# Editing an antibody Fv against a DUF6416 domain-containing protein

The target was the DUF6416 domain-containing protein from Streptomyces yangpuensis: MRYLNETDPEWDRHDGGAGHDEAPWGTADGDLAHEYLAALRAQGTDNARRVFDHLVEHPGAQVTSAELDERVLGAPAGEVNPHRVSGVVSAMCKPLEGAGRRYPFTWWEQEVGVGARYGVRPSVAAVFLAARIRLDRGAGPS

The starting Fv had these heavy (HC) and light (LC) chains, each numbered sequentially: VH: QVQLQQSGAELVKPGASVKISCKASGYTFDDEQFNWVKQRPGKGLEWIGQIILDSGFTNYNGKFKGKATLTADKSSSTAYMQFSSLTSEDSAVYFCARDIIGLYLAFDYWGQGTTLTVSS VL: DIQMTQTTSSLSASLGDRVSISCRASQDILVFLNWYQQKPDGTVKLLIHYSEELASGVPSRFSGSGFGTDYSLTITNLEQEDIATYFCQQNYLPPITFGAGTKLEIK

All structures and outcomes here were predicted by computer, not observed in experiments.

1. The first variant had glutamine in place of HC Asp31, which formed a salt bridge with target Arg71, and tryptophan in place of LC Tyr92, which rested on target Ala126. It was predicted to be a weaker binder than the parent sequence (the best design so far) and was dropped. The model could not place it reliably. The lost charge or the larger ring may have been responsible.

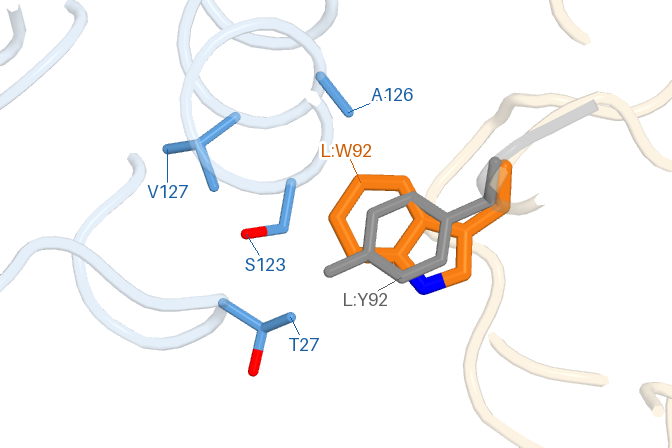
Tryptophan (orange) in place of LC Tyr92 (gray), with target Thr27, Ser123, Ala126 and Val127 in blue. Dashes in these pictures mark polar contacts in a single prediction; only those that persist from model to model count as bonds in the text.

2. Valine went in place of LC Ile96, which had no consistent target contact. Following this edit, the Fv was expected to bind about as strongly as before, and the parent sequence stood. Valine made no lasting contact either, so the missing methyl group probably mattered little.

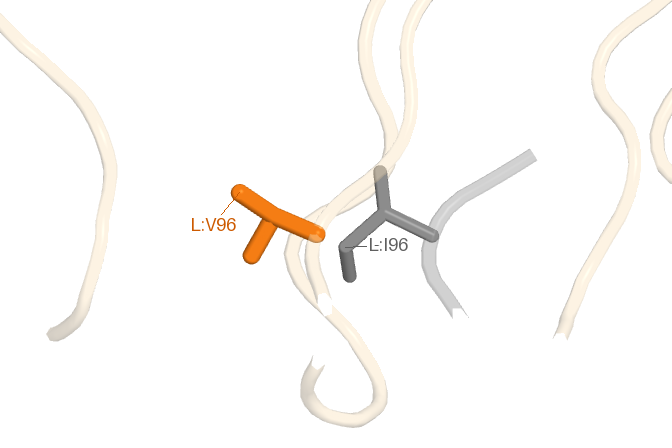
Valine in place of LC Ile96, with no target residue near enough to draw.

3. Histidine went in place of LC Leu30, which touched target Thr27, Ala126 and Ala130, and tyrosine in place of LC Phe32, which touched target Ala126, Leu129 and Ala130. The binding prediction was a loss, and neither edit was kept. No dependable bound structure emerged. Both edits brought polar groups to a largely nonpolar helix face, a plausible cost.

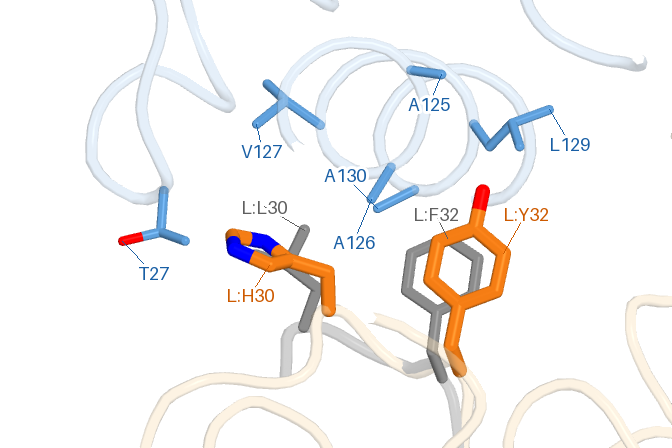
Histidine and tyrosine in place of LC Leu30 and Phe32, overlaid on the earlier pose beside target Thr27, Ala126, Leu129 and Ala130.

4. This variant had glutamate in place of LC Tyr50, which lay against target Ile133. The edit reinforced the modelled interaction and entered the parent sequence. Glutamate still touched target Ile133 and added a backbone hydrogen bond to target Arg137. Elsewhere, the backbones of HC Gly102 and target Glu57 formed a hydrogen bond, while LC Leu93 left target Pro122. A negative charge probably suited the neighbourhood of the arginine.

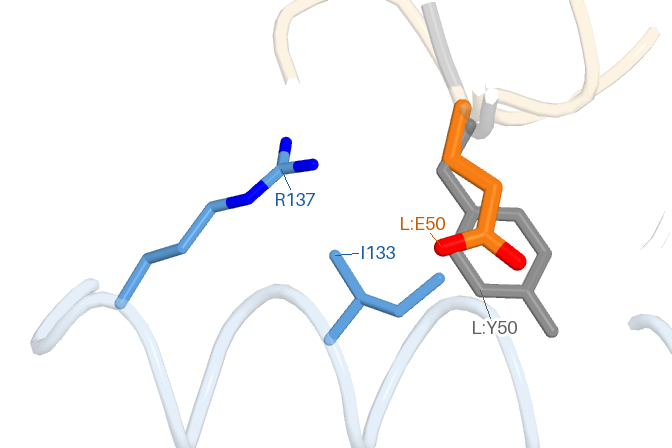
Glutamate in place of LC Tyr50, with target Ile133 and Arg137.

5. Tyrosine returned in place of LC Glu50, which contacted target Ile133 and Arg137, and aspartate went in place of LC Glu52, a salt-bridge partner of that arginine. Predicted binding went down sharply, and both edits were discarded. The variant's placement was uncertain. Undoing the previous gain likely contributed, but the shorter acid's effect could not be separated.

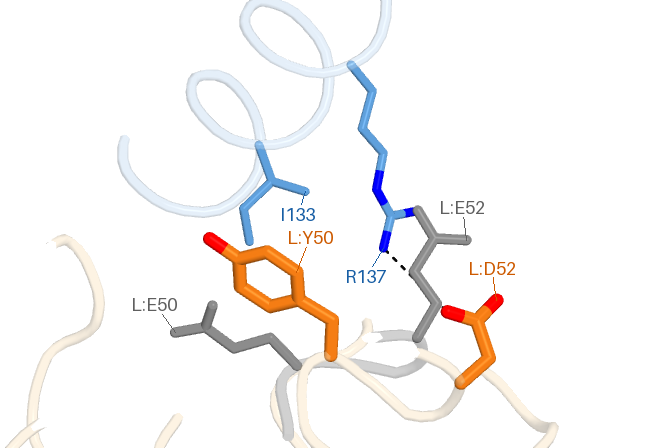
Tyrosine and aspartate in place of LC Glu50 and Glu52, with target Ile133 and Arg137.

6. Leucine went in place of HC Ser55, which grazed target Met1 and Tyr3, and proline in place of HC Tyr104, then without a stable contact. This variant was a stronger predicted binder and became the parent sequence. The Fv shifted, with leucine against target Arg71 and proline against target Glu57, Pro59 and Leu129. Among other changes, HC Asn59 replaced HC Ile52 on target Tyr3, and HC Gly102 moved its hydrogen bond to target Arg132. The compact, rigid proline may have seated its loop more snugly, though this variant alone could not divide the credit.

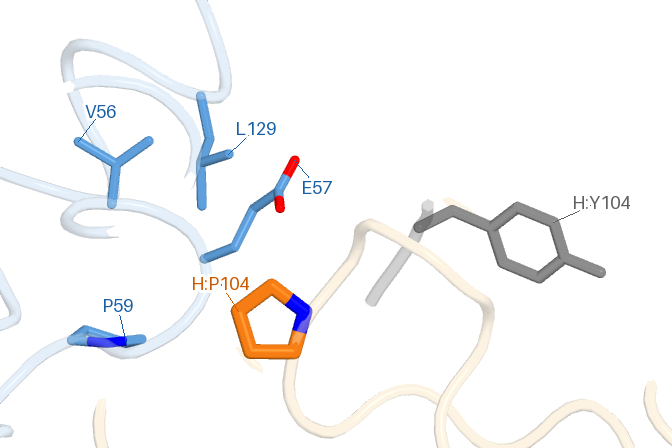
Proline in place of HC Tyr104, with the old binder overlaid on the new pose near target Val56, Glu57, Pro59 and Leu129.

7. Tyrosine went in place of HC Pro104, which touched target Glu57, Pro59 and Leu129, and tryptophan in place of LC Glu53, which formed a salt bridge with target Arg137. Following these edits, the Fv was expected to bind far more weakly, so neither stayed. Tyrosine found no stable partner, and tryptophan lay against the arginine without pairing with its charge. New contacts from HC Asp54 and Ile101 around target His58 apparently did not compensate.

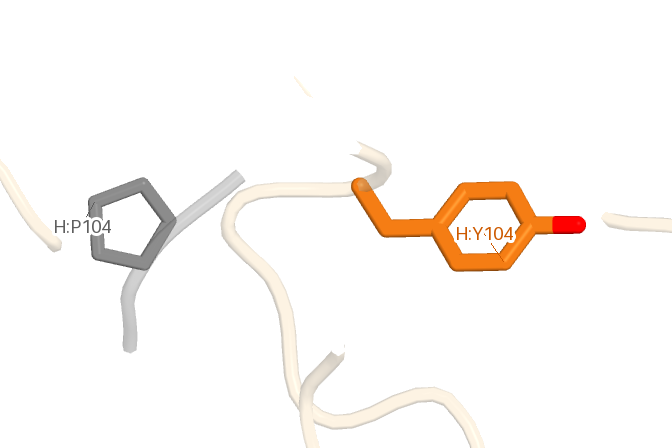
Tyrosine in place of HC Pro104, with the old binder overlaid on the new pose and no target residue near enough to draw.

8. Here the only edit was tyrosine in place of HC Pro104, the partner of target Glu57, Pro59 and Leu129. The binding prediction was a large loss, and proline remained. Tyrosine reached only target Pro59, and LC Leu93 lost target Glu6. This isolated the value of proline, which probably fitted a spot that a big aromatic ring could not.

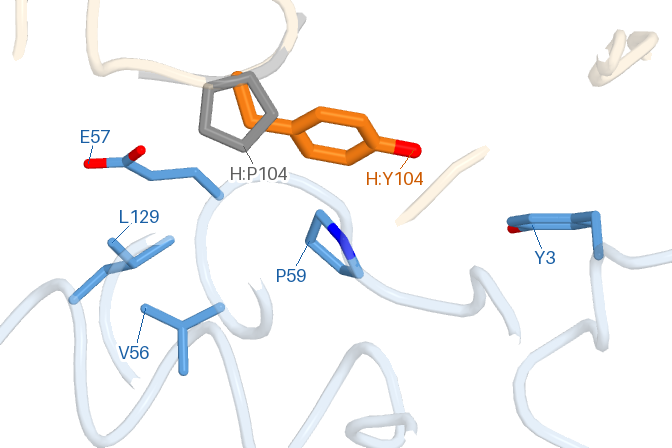
Tyrosine in place of HC Pro104, with target Tyr3, Val56, Glu57, Pro59 and Leu129.

9. Methionine went in place of HC Leu55, which leaned on target Arg71. The modelled interaction was essentially undisturbed, and leucine was retained. Methionine touched target Met1 and Glu67 as well as Arg71, but the wider reach brought no evident benefit. Either nonpolar chain seemed adequate.

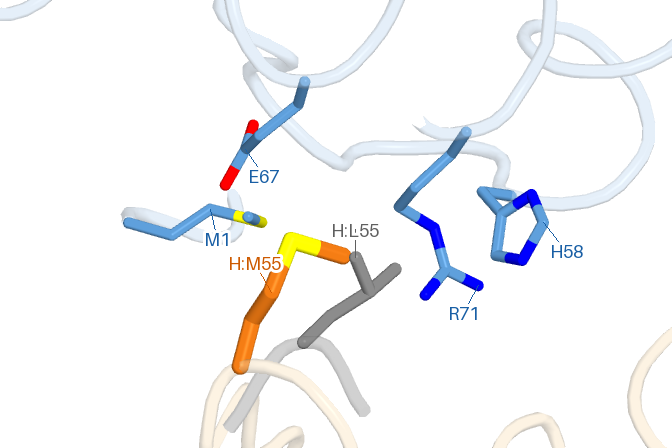
Methionine in place of HC Leu55, with target Met1, His58, Glu67 and Arg71.

10. This variant had glutamine in place of LC Glu52, which lay against target Arg137 in a salt bridge. Predicted binding roughly stayed put, as did the parent sequence. Glutamine only brushed the arginine. That bridge appeared dispensable, perhaps because LC Glu50 and Glu53 still supplied negative charge nearby.

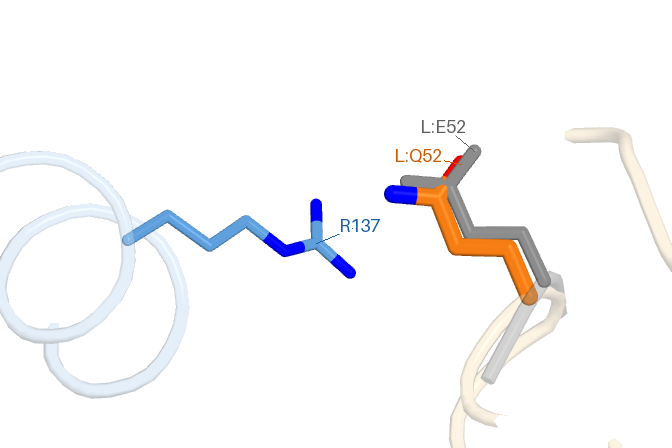
Glutamine in place of LC Glu52, with target Arg137.

11. Phenylalanine went in place of HC Leu55, which touched target Arg71, and tyrosine in place of LC Phe32, which covered target Ala126, Leu129, Ala130 and Ile133. The variant was a far weaker predicted binder and was set aside. It could not be positioned with confidence. As in variant 3, a hydroxyl on the nonpolar helix face was a suspect, but again a second edit clouded the cause.

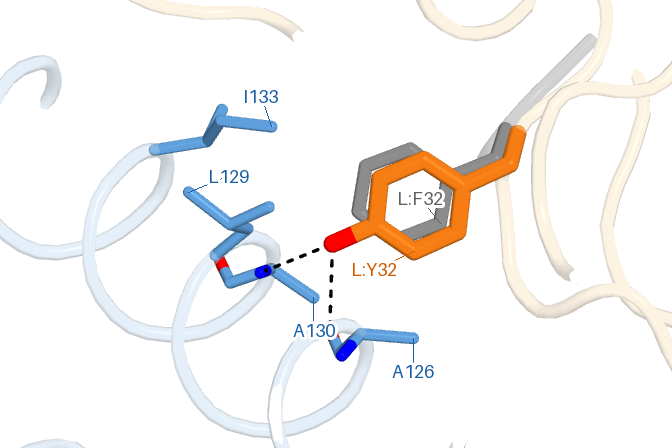
Tyrosine in place of LC Phe32, with target Ala126, Leu129, Ala130 and Ile133.

12. Histidine went in place of HC Phe57, which sat against target Arg2 and Ala61. Afterwards the Fv was expected to bind about as strongly as before, and phenylalanine stayed. Histidine formed a hydrogen bond with target Glu67, which may have offset the lost packing.

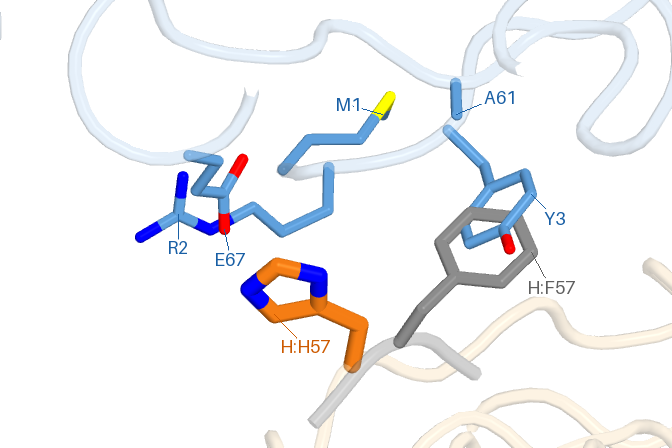
Histidine in place of HC Phe57, with target Arg2, Tyr3, Ala61 and Glu67.

13. This variant had arginine in place of LC Pro94, which lightly touched target Tyr3 and Pro122. The binding prediction was a large loss, and the edit was dropped. Arginine lay against target Tyr3 and hydrogen-bonded to it, so the contacts did not explain the result. Proline may have been holding its loop in shape.

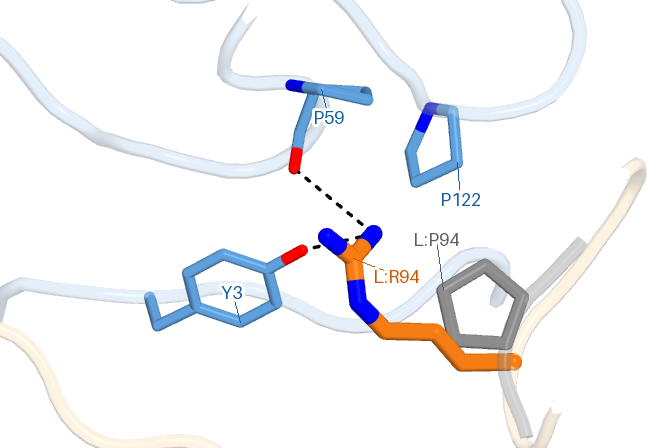
Arginine in place of LC Pro94, with target Tyr3, Pro59 and Pro122.

14. Leucine went in place of LC Phe32, which spanned target Ala126, Leu129, Ala130 and Ile133. The edit strengthened the computed interaction and joined the parent sequence. Leucine touched only target Ala126 and Leu129, while LC Leu30 traded target Ala126 for Val127 and LC Glu50 regained its backbone hydrogen bond to target Arg137. The smaller side chain may have let its neighbours settle better along the helix.

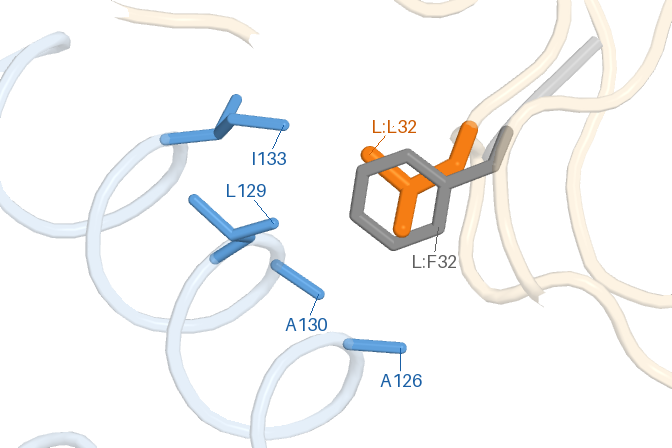
Leucine in place of LC Phe32, with target Ala126, Leu129, Ala130 and Ile133.

15. Isoleucine went in place of LC Leu32, which rested on target Ala126 and Leu129. Predicted binding fell steeply, and leucine was kept. Isoleucine held only target Ala126, and LC Glu50 and Glu52 each lost a contact with target Arg137, although HC Leu103 picked up target Leu129. The two residues are isomers, so shape was the likely cause: isoleucine branches closer to the backbone.

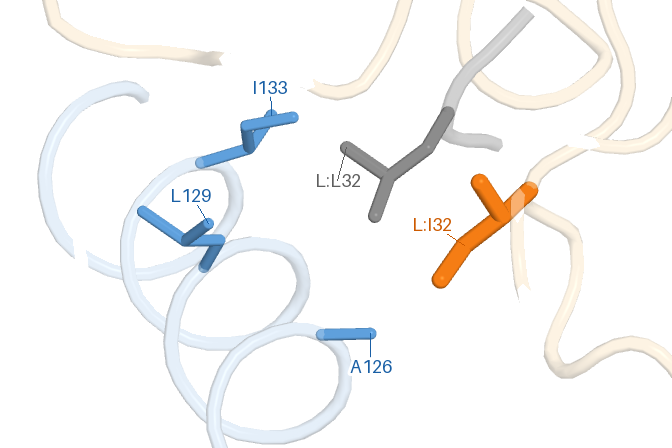
Isoleucine in place of LC Leu32, with target Ala126, Leu129 and Ile133.

16. Tyrosine went in place of HC Phe29 and arginine in place of HC Gln33, two residues without consistent target contacts. This variant was a much weaker predicted binder and was not carried forward. Tyrosine still had no partner, and arginine only grazed target Glu57. HC Gly102 lost its bond to target Arg132, and HC Pro104 left target Glu57 and Pro59. Either edit may have disturbed that neighbouring loop.

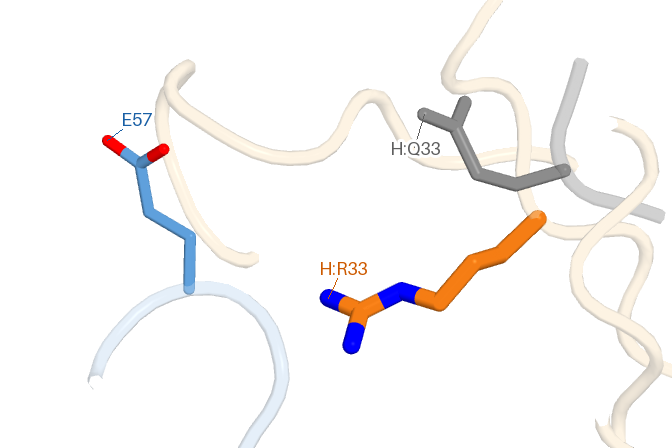
Arginine in place of HC Gln33, with target Glu57.

17. Phenylalanine returned in place of LC Leu32, which touched target Ala126 and Leu129, and glycine went in place of LC Asn91, which had no lasting contact. Following these edits, the Fv was expected to bind more weakly, and the parent sequence stood. Phenylalanine again extended to target Ala130 and Ile133, and LC Leu30 regained target Ala126. The result agreed with the preference for leucine in variant 14, though glycine may also have loosened its loop.

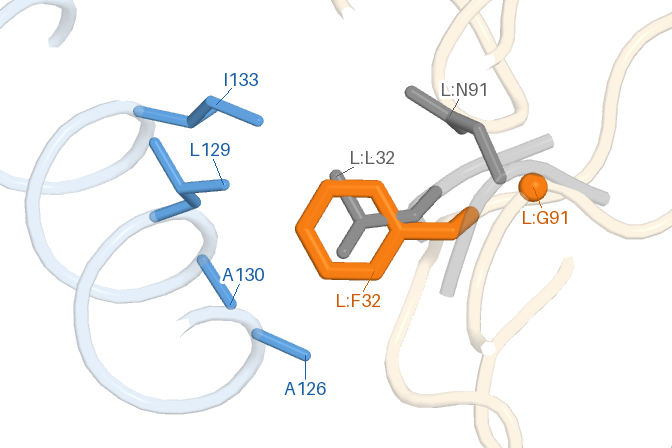
Phenylalanine and glycine in place of LC Leu32 and Asn91, with target Ala126, Leu129, Ala130 and Ile133.

The best design was variant 14, predicted to bind far better than the start and modelled with a confident interface. It carried HC Leu55, HC Pro104, LC Leu32 and LC Glu50: VH: QVQLQQSGAELVKPGASVKISCKASGYTFDDEQFNWVKQRPGKGLEWIGQIILDLGFTNYNGKFKGKATLTADKSSSTAYMQFSSLTSEDSAVYFCARDIIGLPLAFDYWGQGTTLTVSS VL: DIQMTQTTSSLSASLGDRVSISCRASQDILVLLNWYQQKPDGTVKLLIHESEELASGVPSRFSGSGFGTDYSLTITNLEQEDIATYFCQQNYLPPITFGAGTKLEIK

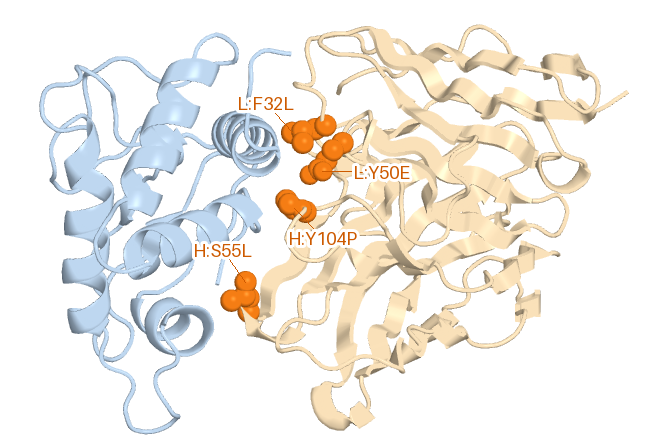
The final complex, with the target pale blue, the binder pale orange and the side chains that differ from the start as orange spheres.

For this target, the predictions favored well-fitting shapes over bulk. They preferred proline at HC 104, against target Glu57, Pro59 and Leu129, and leucine at LC 32, against target Ala126 and Leu129, with LC Leu30, Tyr92 and Leu93 packing along the same helix. Near target Ile133 and Arg137 they favored glutamate at LC 50, beside salt bridges from LC Glu52 and Glu53, although LC 52 tolerated glutamine. The contacts near the target's N-terminus were more forgiving, accepting leucine or methionine at HC 55 and phenylalanine or histidine at HC 57.

The predictions argued most clearly against tyrosine at HC 104, isoleucine at LC 32 and arginine at LC 94. Tyrosine at LC 32 and tryptophan at LC 53 also looked unfavorable, but appeared only alongside other edits.